The starting design is a nanobody modelled against subunit B of the Na(+)-translocating NADH-quinone reductase from Shewanella. All structures and binding outcomes here are computed predictions, not measurements.

Target sequence: MTQQELIERFDAQTLAPTIINTADATHYLVGGEDELGNFYQLTAPNKRPLLYFSLDQAKTQLKQMGLTHAHFELCSAYDEMIGIEPQIADKSSIEIRF

Starting nanobody: QVQLVESGGGSVQAGGSLRLSCAASGSTSSIKAMGWFRQAPGKEREGVAALRTKSGRTYYADSVKGRFTVSLDNAKNTVYLQMNSLKPEDTALYYCAATTRFPTLLLEAETYAYWGQGTQVTVSA

Residues are numbered sequentially along each chain, not by an antibody scheme. The binder's CDR2 lies against the target's 91–93 loop, pairing backbone to backbone, while its CDR3 reaches across target residues 13–16, H69 and H71. Binder K32, K54 and R57 form salt bridges with an acidic patch made of target E33, E35 and E73, and binder E108 pairs with target R97.

The first design makes the replacement R52F in CDR2, where the arginine only grazes target A16 and H71. The model predicts greatly impaired binding and finds no reliable pose. Such light contacts do not explain the loss, but a rigid, nonpolar ring may be a poor substitute for a flexible cation near the acidic patch.

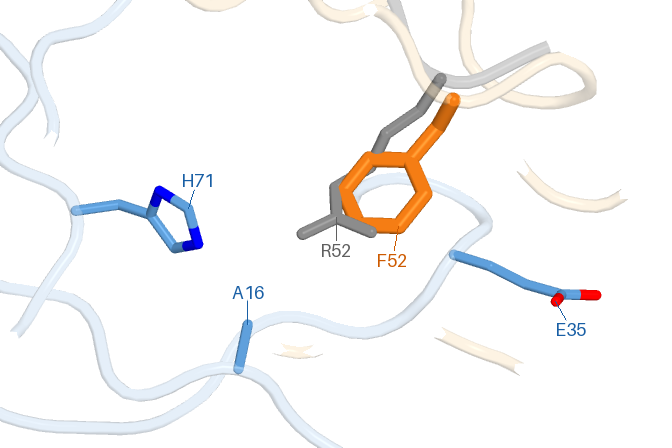
R52F near target A16, E35 and H71, with the old side chain gray, the new one orange and target residues blue. Only one of the repeated predictions is pictured each time, with dashes for its possible hydrogen bonds; the description keeps to bonds found in a majority of the models.

T58V changes a CDR2 residue whose backbone hydrogen-bonds to that of target K91 and S93. If tested, it should come out about level with the starting design. Valine keeps those bonds and packs on target S92, which binder Y60 ceases to touch. Because the pairing uses main-chain atoms, the threonine hydroxyl appears dispensable.

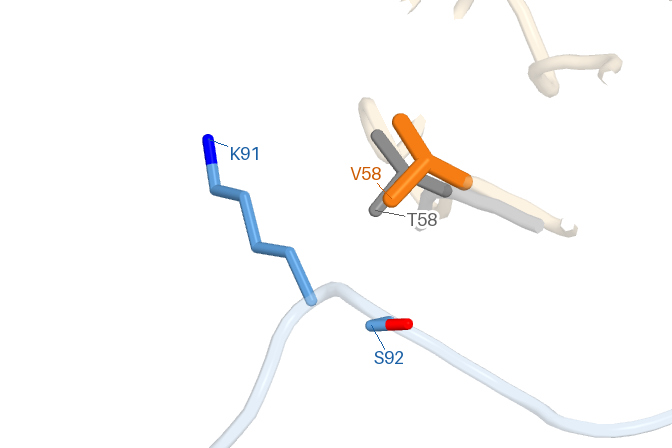
T58V beside target K91 and S92.

R52Y/Y59N/T104Y combines a change at 52 with two others. Binder Y59 rests on target H71 and S93, and T104, in CDR3, packs on target A16 and bonds through its backbone to H71. The combination is predicted to be detrimental, with no dependable pose. It adds two bulky rings and removes another, and the loss cannot be assigned to any one change.

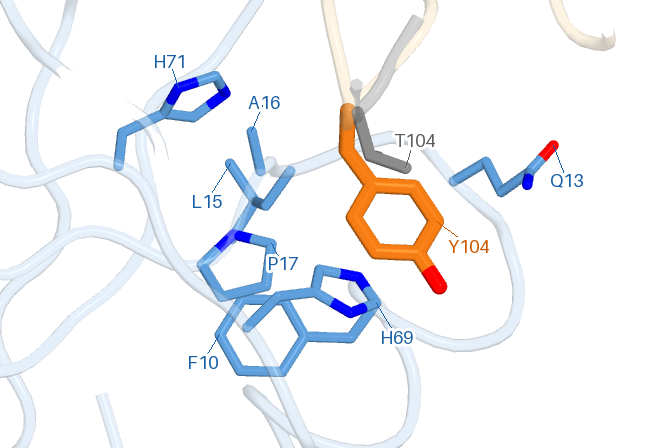
T104Y among target residues including Q13, A16, H69 and H71.

L106N replaces a CDR3 leucine whose backbone bonds to target E95. Predicted binding is essentially unaltered. Asparagine keeps that bond and adds one from its side chain to E95, while some packing is lost elsewhere. A hydrogen bond that merely replaces bonds to water often brings little gain.

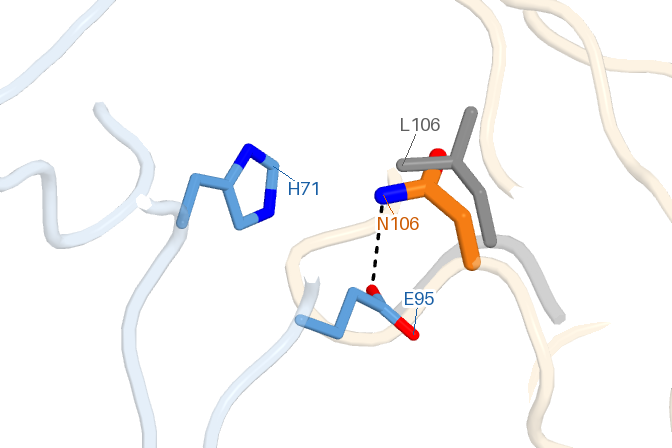
L106N with target H71 and E95.

Y59R puts a cation in place of the ring resting on target H71 and S93. It is expected to fall behind the starting design, and no trustworthy pose emerges. Although target E95 is nearby, arginine may be unable to pair with it usefully while replacing the ring's packing.

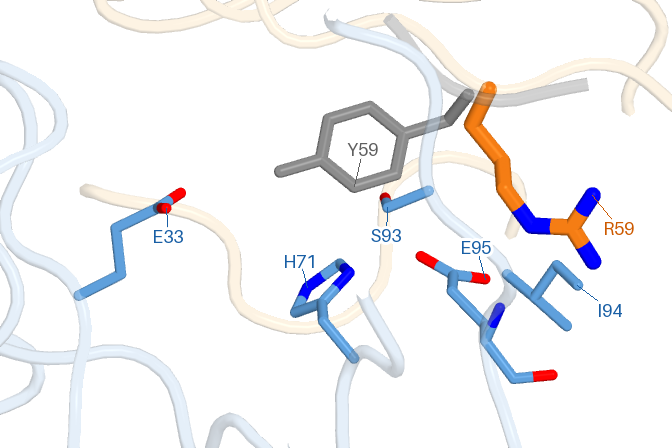
Y59R near target H71, S93 and E95.

S55Y/F102I/T104I alters both loops. Binder S55 pairs with the backbone of target E35 and packs on L36, F102 spreads over target residues 13–16, D34 and E35, and T104 meets A16 and H71. The set is predicted to be strongly detrimental, leaving the pose uncertain. Crowding at 55 or loss of the broad phenyl contact could contribute, but neither is isolated.

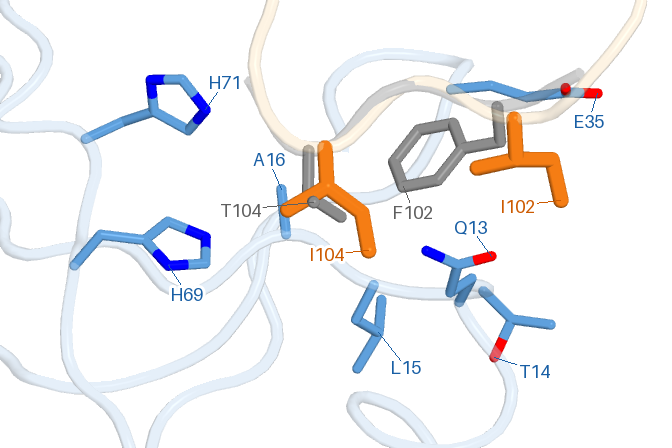
F102I and T104I laid onto the earlier pose, near target Q13, L15, A16 and H71.

S55L changes only the serine lying against target E35 and L36. The model predicts impaired binding and cannot place the binder with confidence. Leucine might seem a natural partner for L36, but the close approach of the backbones probably leaves room only for a small side chain.

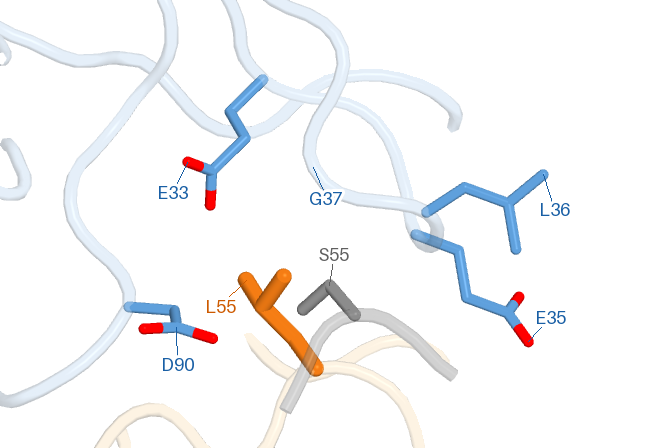
S55L near target E35, L36 and G37.

T104D places an acid where threonine meets target A16 and H71. If tested, it should come out ahead, so it becomes the best design so far. Aspartate retains the backbone bond to H71 and now packs on and hydrogen-bonds to target H69, while binder Y59 gains a bond to H71. A short carboxylate plausibly suits these histidines, which can donate hydrogen bonds and sometimes carry positive charge.

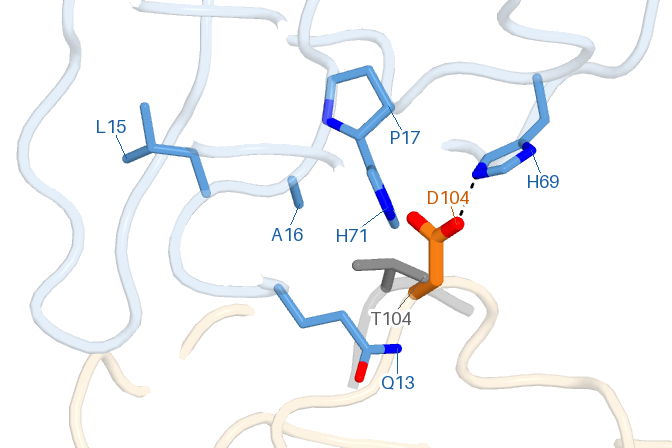
T104D beside target A16, H69 and H71.

K32R, added to that design, exchanges the CDR1 lysine that forms a salt bridge with target E35. It is predicted to be beneficial and is carried forward. Arginine keeps the bridge, and its broad guanidinium group may engage the carboxylate better. The gain could also be indirect: binder R52 now pairs with target E33 and R57 gains contacts with E73 and S93, although F102 draws away from D34 and E35.

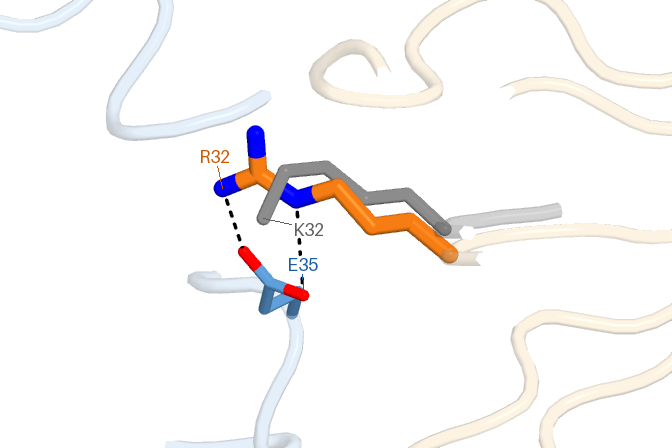
K32R with target E35.

T58I returns to the threonine paired with the backbone of target K91 and S93. Modelled binding is about the same as for the best design so far, and the change is not kept. Isoleucine preserves the pairing, again suggesting that the main chain does the work here.

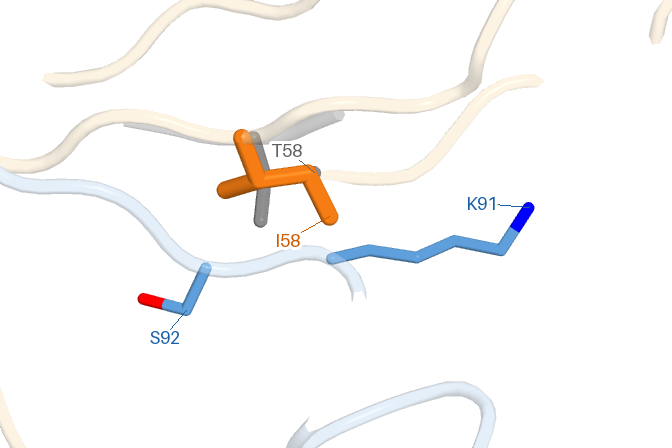
T58I beside target K91 and S92.

D104Y replaces the aspartate that now hydrogen-bonds to both target H69 and H71. It is expected to fall far behind the best design so far. Tyrosine keeps the backbone bond to H71 and packs on target F10, Q13, L15, A16 and P17, but the side-chain bonds to the histidines vanish, as does the backbone pairing of binder S55 with target E35. The extra packing apparently cannot repay these polar losses.

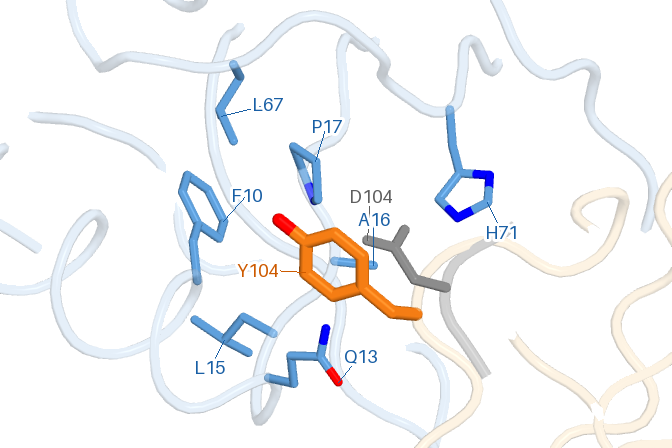
D104Y among target F10, Q13, L15, A16, P17 and H71.

A109V enlarges a CDR3 residue with no persistent target contact. It is predicted to be neutral and is not retained. Valine also stays clear of the target, which probably explains the indifference.

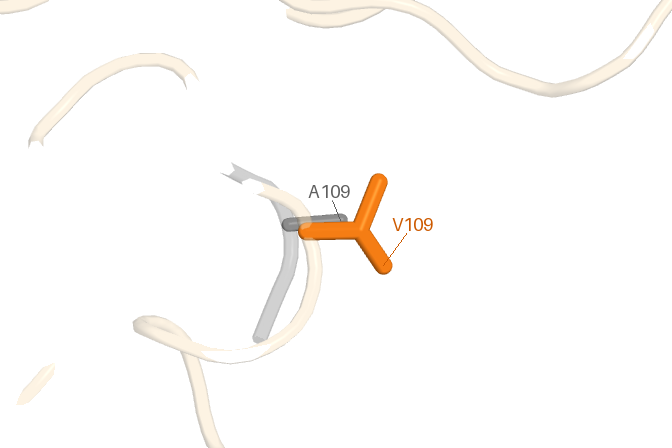
A109V, with no target residue close enough to be drawn.

T58S/Y59E/D104G changes the threonine paired with target K91 and S93, the tyrosine touching target H71, S93 and E95, and the aspartate bonded to the histidines. The model predicts severely impaired binding, without a reliable pose. Glycine removes the carboxylate at 104 and may loosen CDR3, although this design alone cannot separate the replacements.

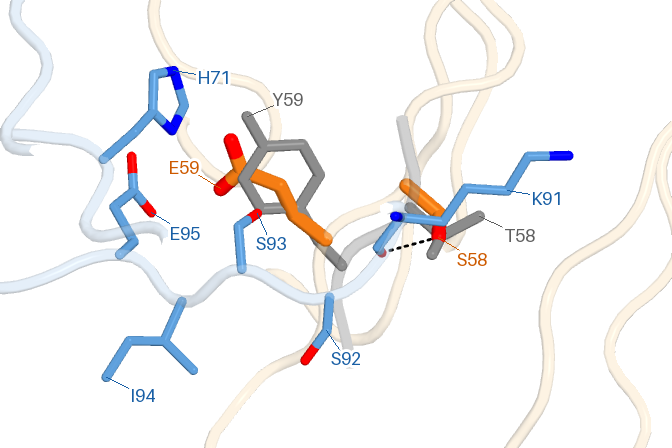
Y59E and T58S near target H71, K91, S93 and E95.

K54R/T58I/A109V joins two replacements already seen to a change in the CDR2 lysine that packs on target E35 and L36. It should come out level with the best design so far, which stays in place. Arginine forms a salt bridge with E35 but no longer packs on L36, perhaps an even trade. I58 keeps the backbone pairing, and V109 remains out of contact.

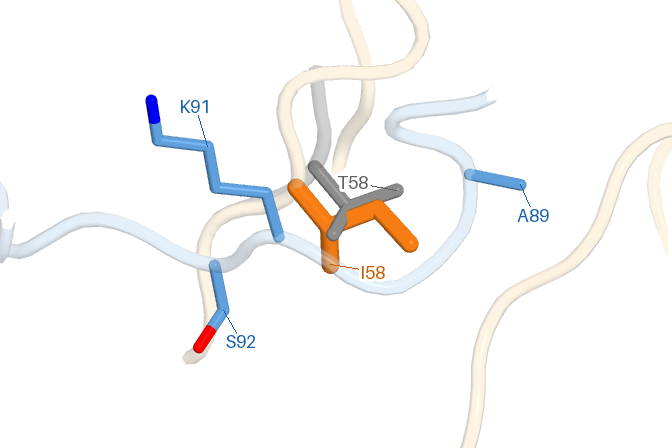
T58I beside target A89, K91 and S92.

T58S/Y59E/L106I again changes the CDR2 residues facing target H71 and the 91–93 loop, now together with the leucine whose backbone bonds to target E95. The combination is predicted to be strongly beneficial and becomes the best design so far. S58 keeps the backbone pairing, E59 hydrogen-bonds to target H71 and S93 despite lying near the like charge of E95, and I106 makes no lasting contact. Another acid at H71 is a plausible source of the gain, but no replacement is isolated. The contrast with T58S/Y59E/D104G suggests that the shared pair needs D104, I106 or both.

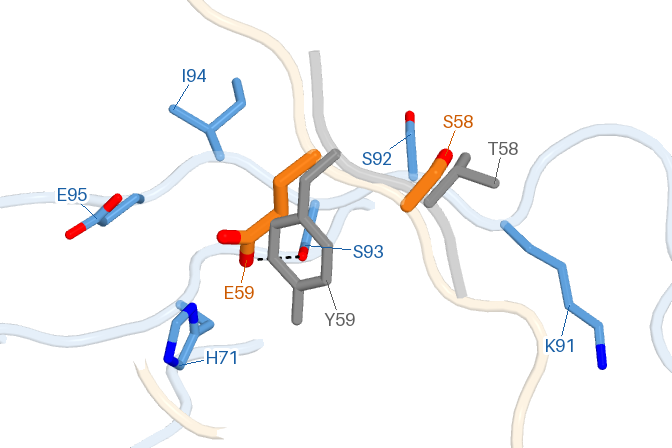
Y59E and T58S with target H71, K91, S92, S93 and E95.

D104Y is now made in this new background, where the aspartate packs on target A16 and H69 and bonds to both histidines. Modelled binding is again greatly impaired, this time with no dependable pose. Binder E59 apparently cannot stand in for the acid at 104.

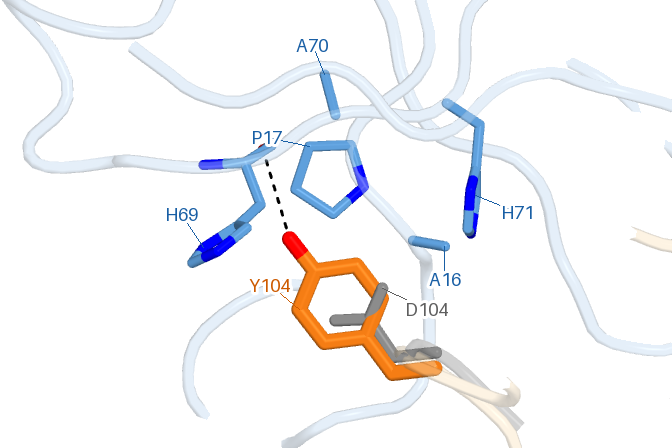
D104Y near target A16, P17, H69 and H71.

K54I/S55W/L105V alters the lysine on target E35 and L36, the serine bonded to target E35 and K91, and the CDR3 leucine packed on target H69 and E95. It is expected to land far behind the best design so far, and its pose is unresolved. Tryptophan may crowd position 55, as leucine seemed to, though the lost charge at 54 or shorter side chain at 105 could also matter.

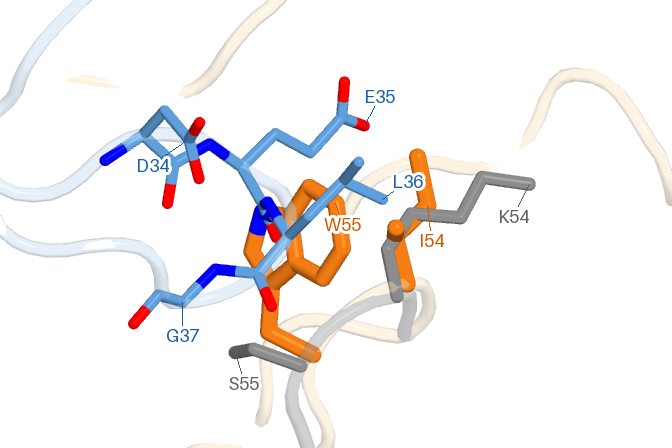
S55W and K54I laid onto the earlier pose, near target D34, E35, L36 and G37.

The best design overall carries K32R/T58S/Y59E/T104D/L106I. It has a confidently modelled interface and is predicted to bind far better than the starting nanobody.

Final sequence: QVQLVESGGGSVQAGGSLRLSCAASGSTSSIRAMGWFRQAPGKEREGVAALRTKSGRSEYADSVKGRFTVSLDNAKNTVYLQMNSLKPEDTALYYCAATTRFPDLILEAETYAYWGQGTQVTVSA

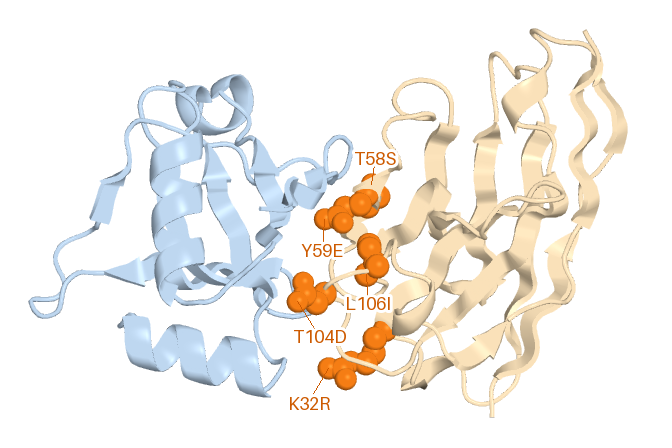
The final complex, with the target pale blue, the binder pale orange and side chains that differ from the start as orange spheres.

The predictions favor a binder that meets target H69 and H71 with acids: most clearly aspartate at 104, and glutamate at 59, whose support comes only from a combination. The target's acidic patch is best served by basic residues, with arginine at binder positions 32, 52 and 57 and lysine or arginine at 54. Backbone bonds at 55 and 58 hold CDR2 against the target; 55 appears to need a small side chain, whereas 58 accepts several. The favored design also retains F102 on target residues 13–16, L105 on H69 and E108 opposite R97, although none is varied alone. Changes at binder 106 and 109 do little by themselves. The predictions argue against an aromatic ring at 52 or 104, bulk at 55 and arginine at 59, and against trading the bonds to the histidines for more nonpolar packing.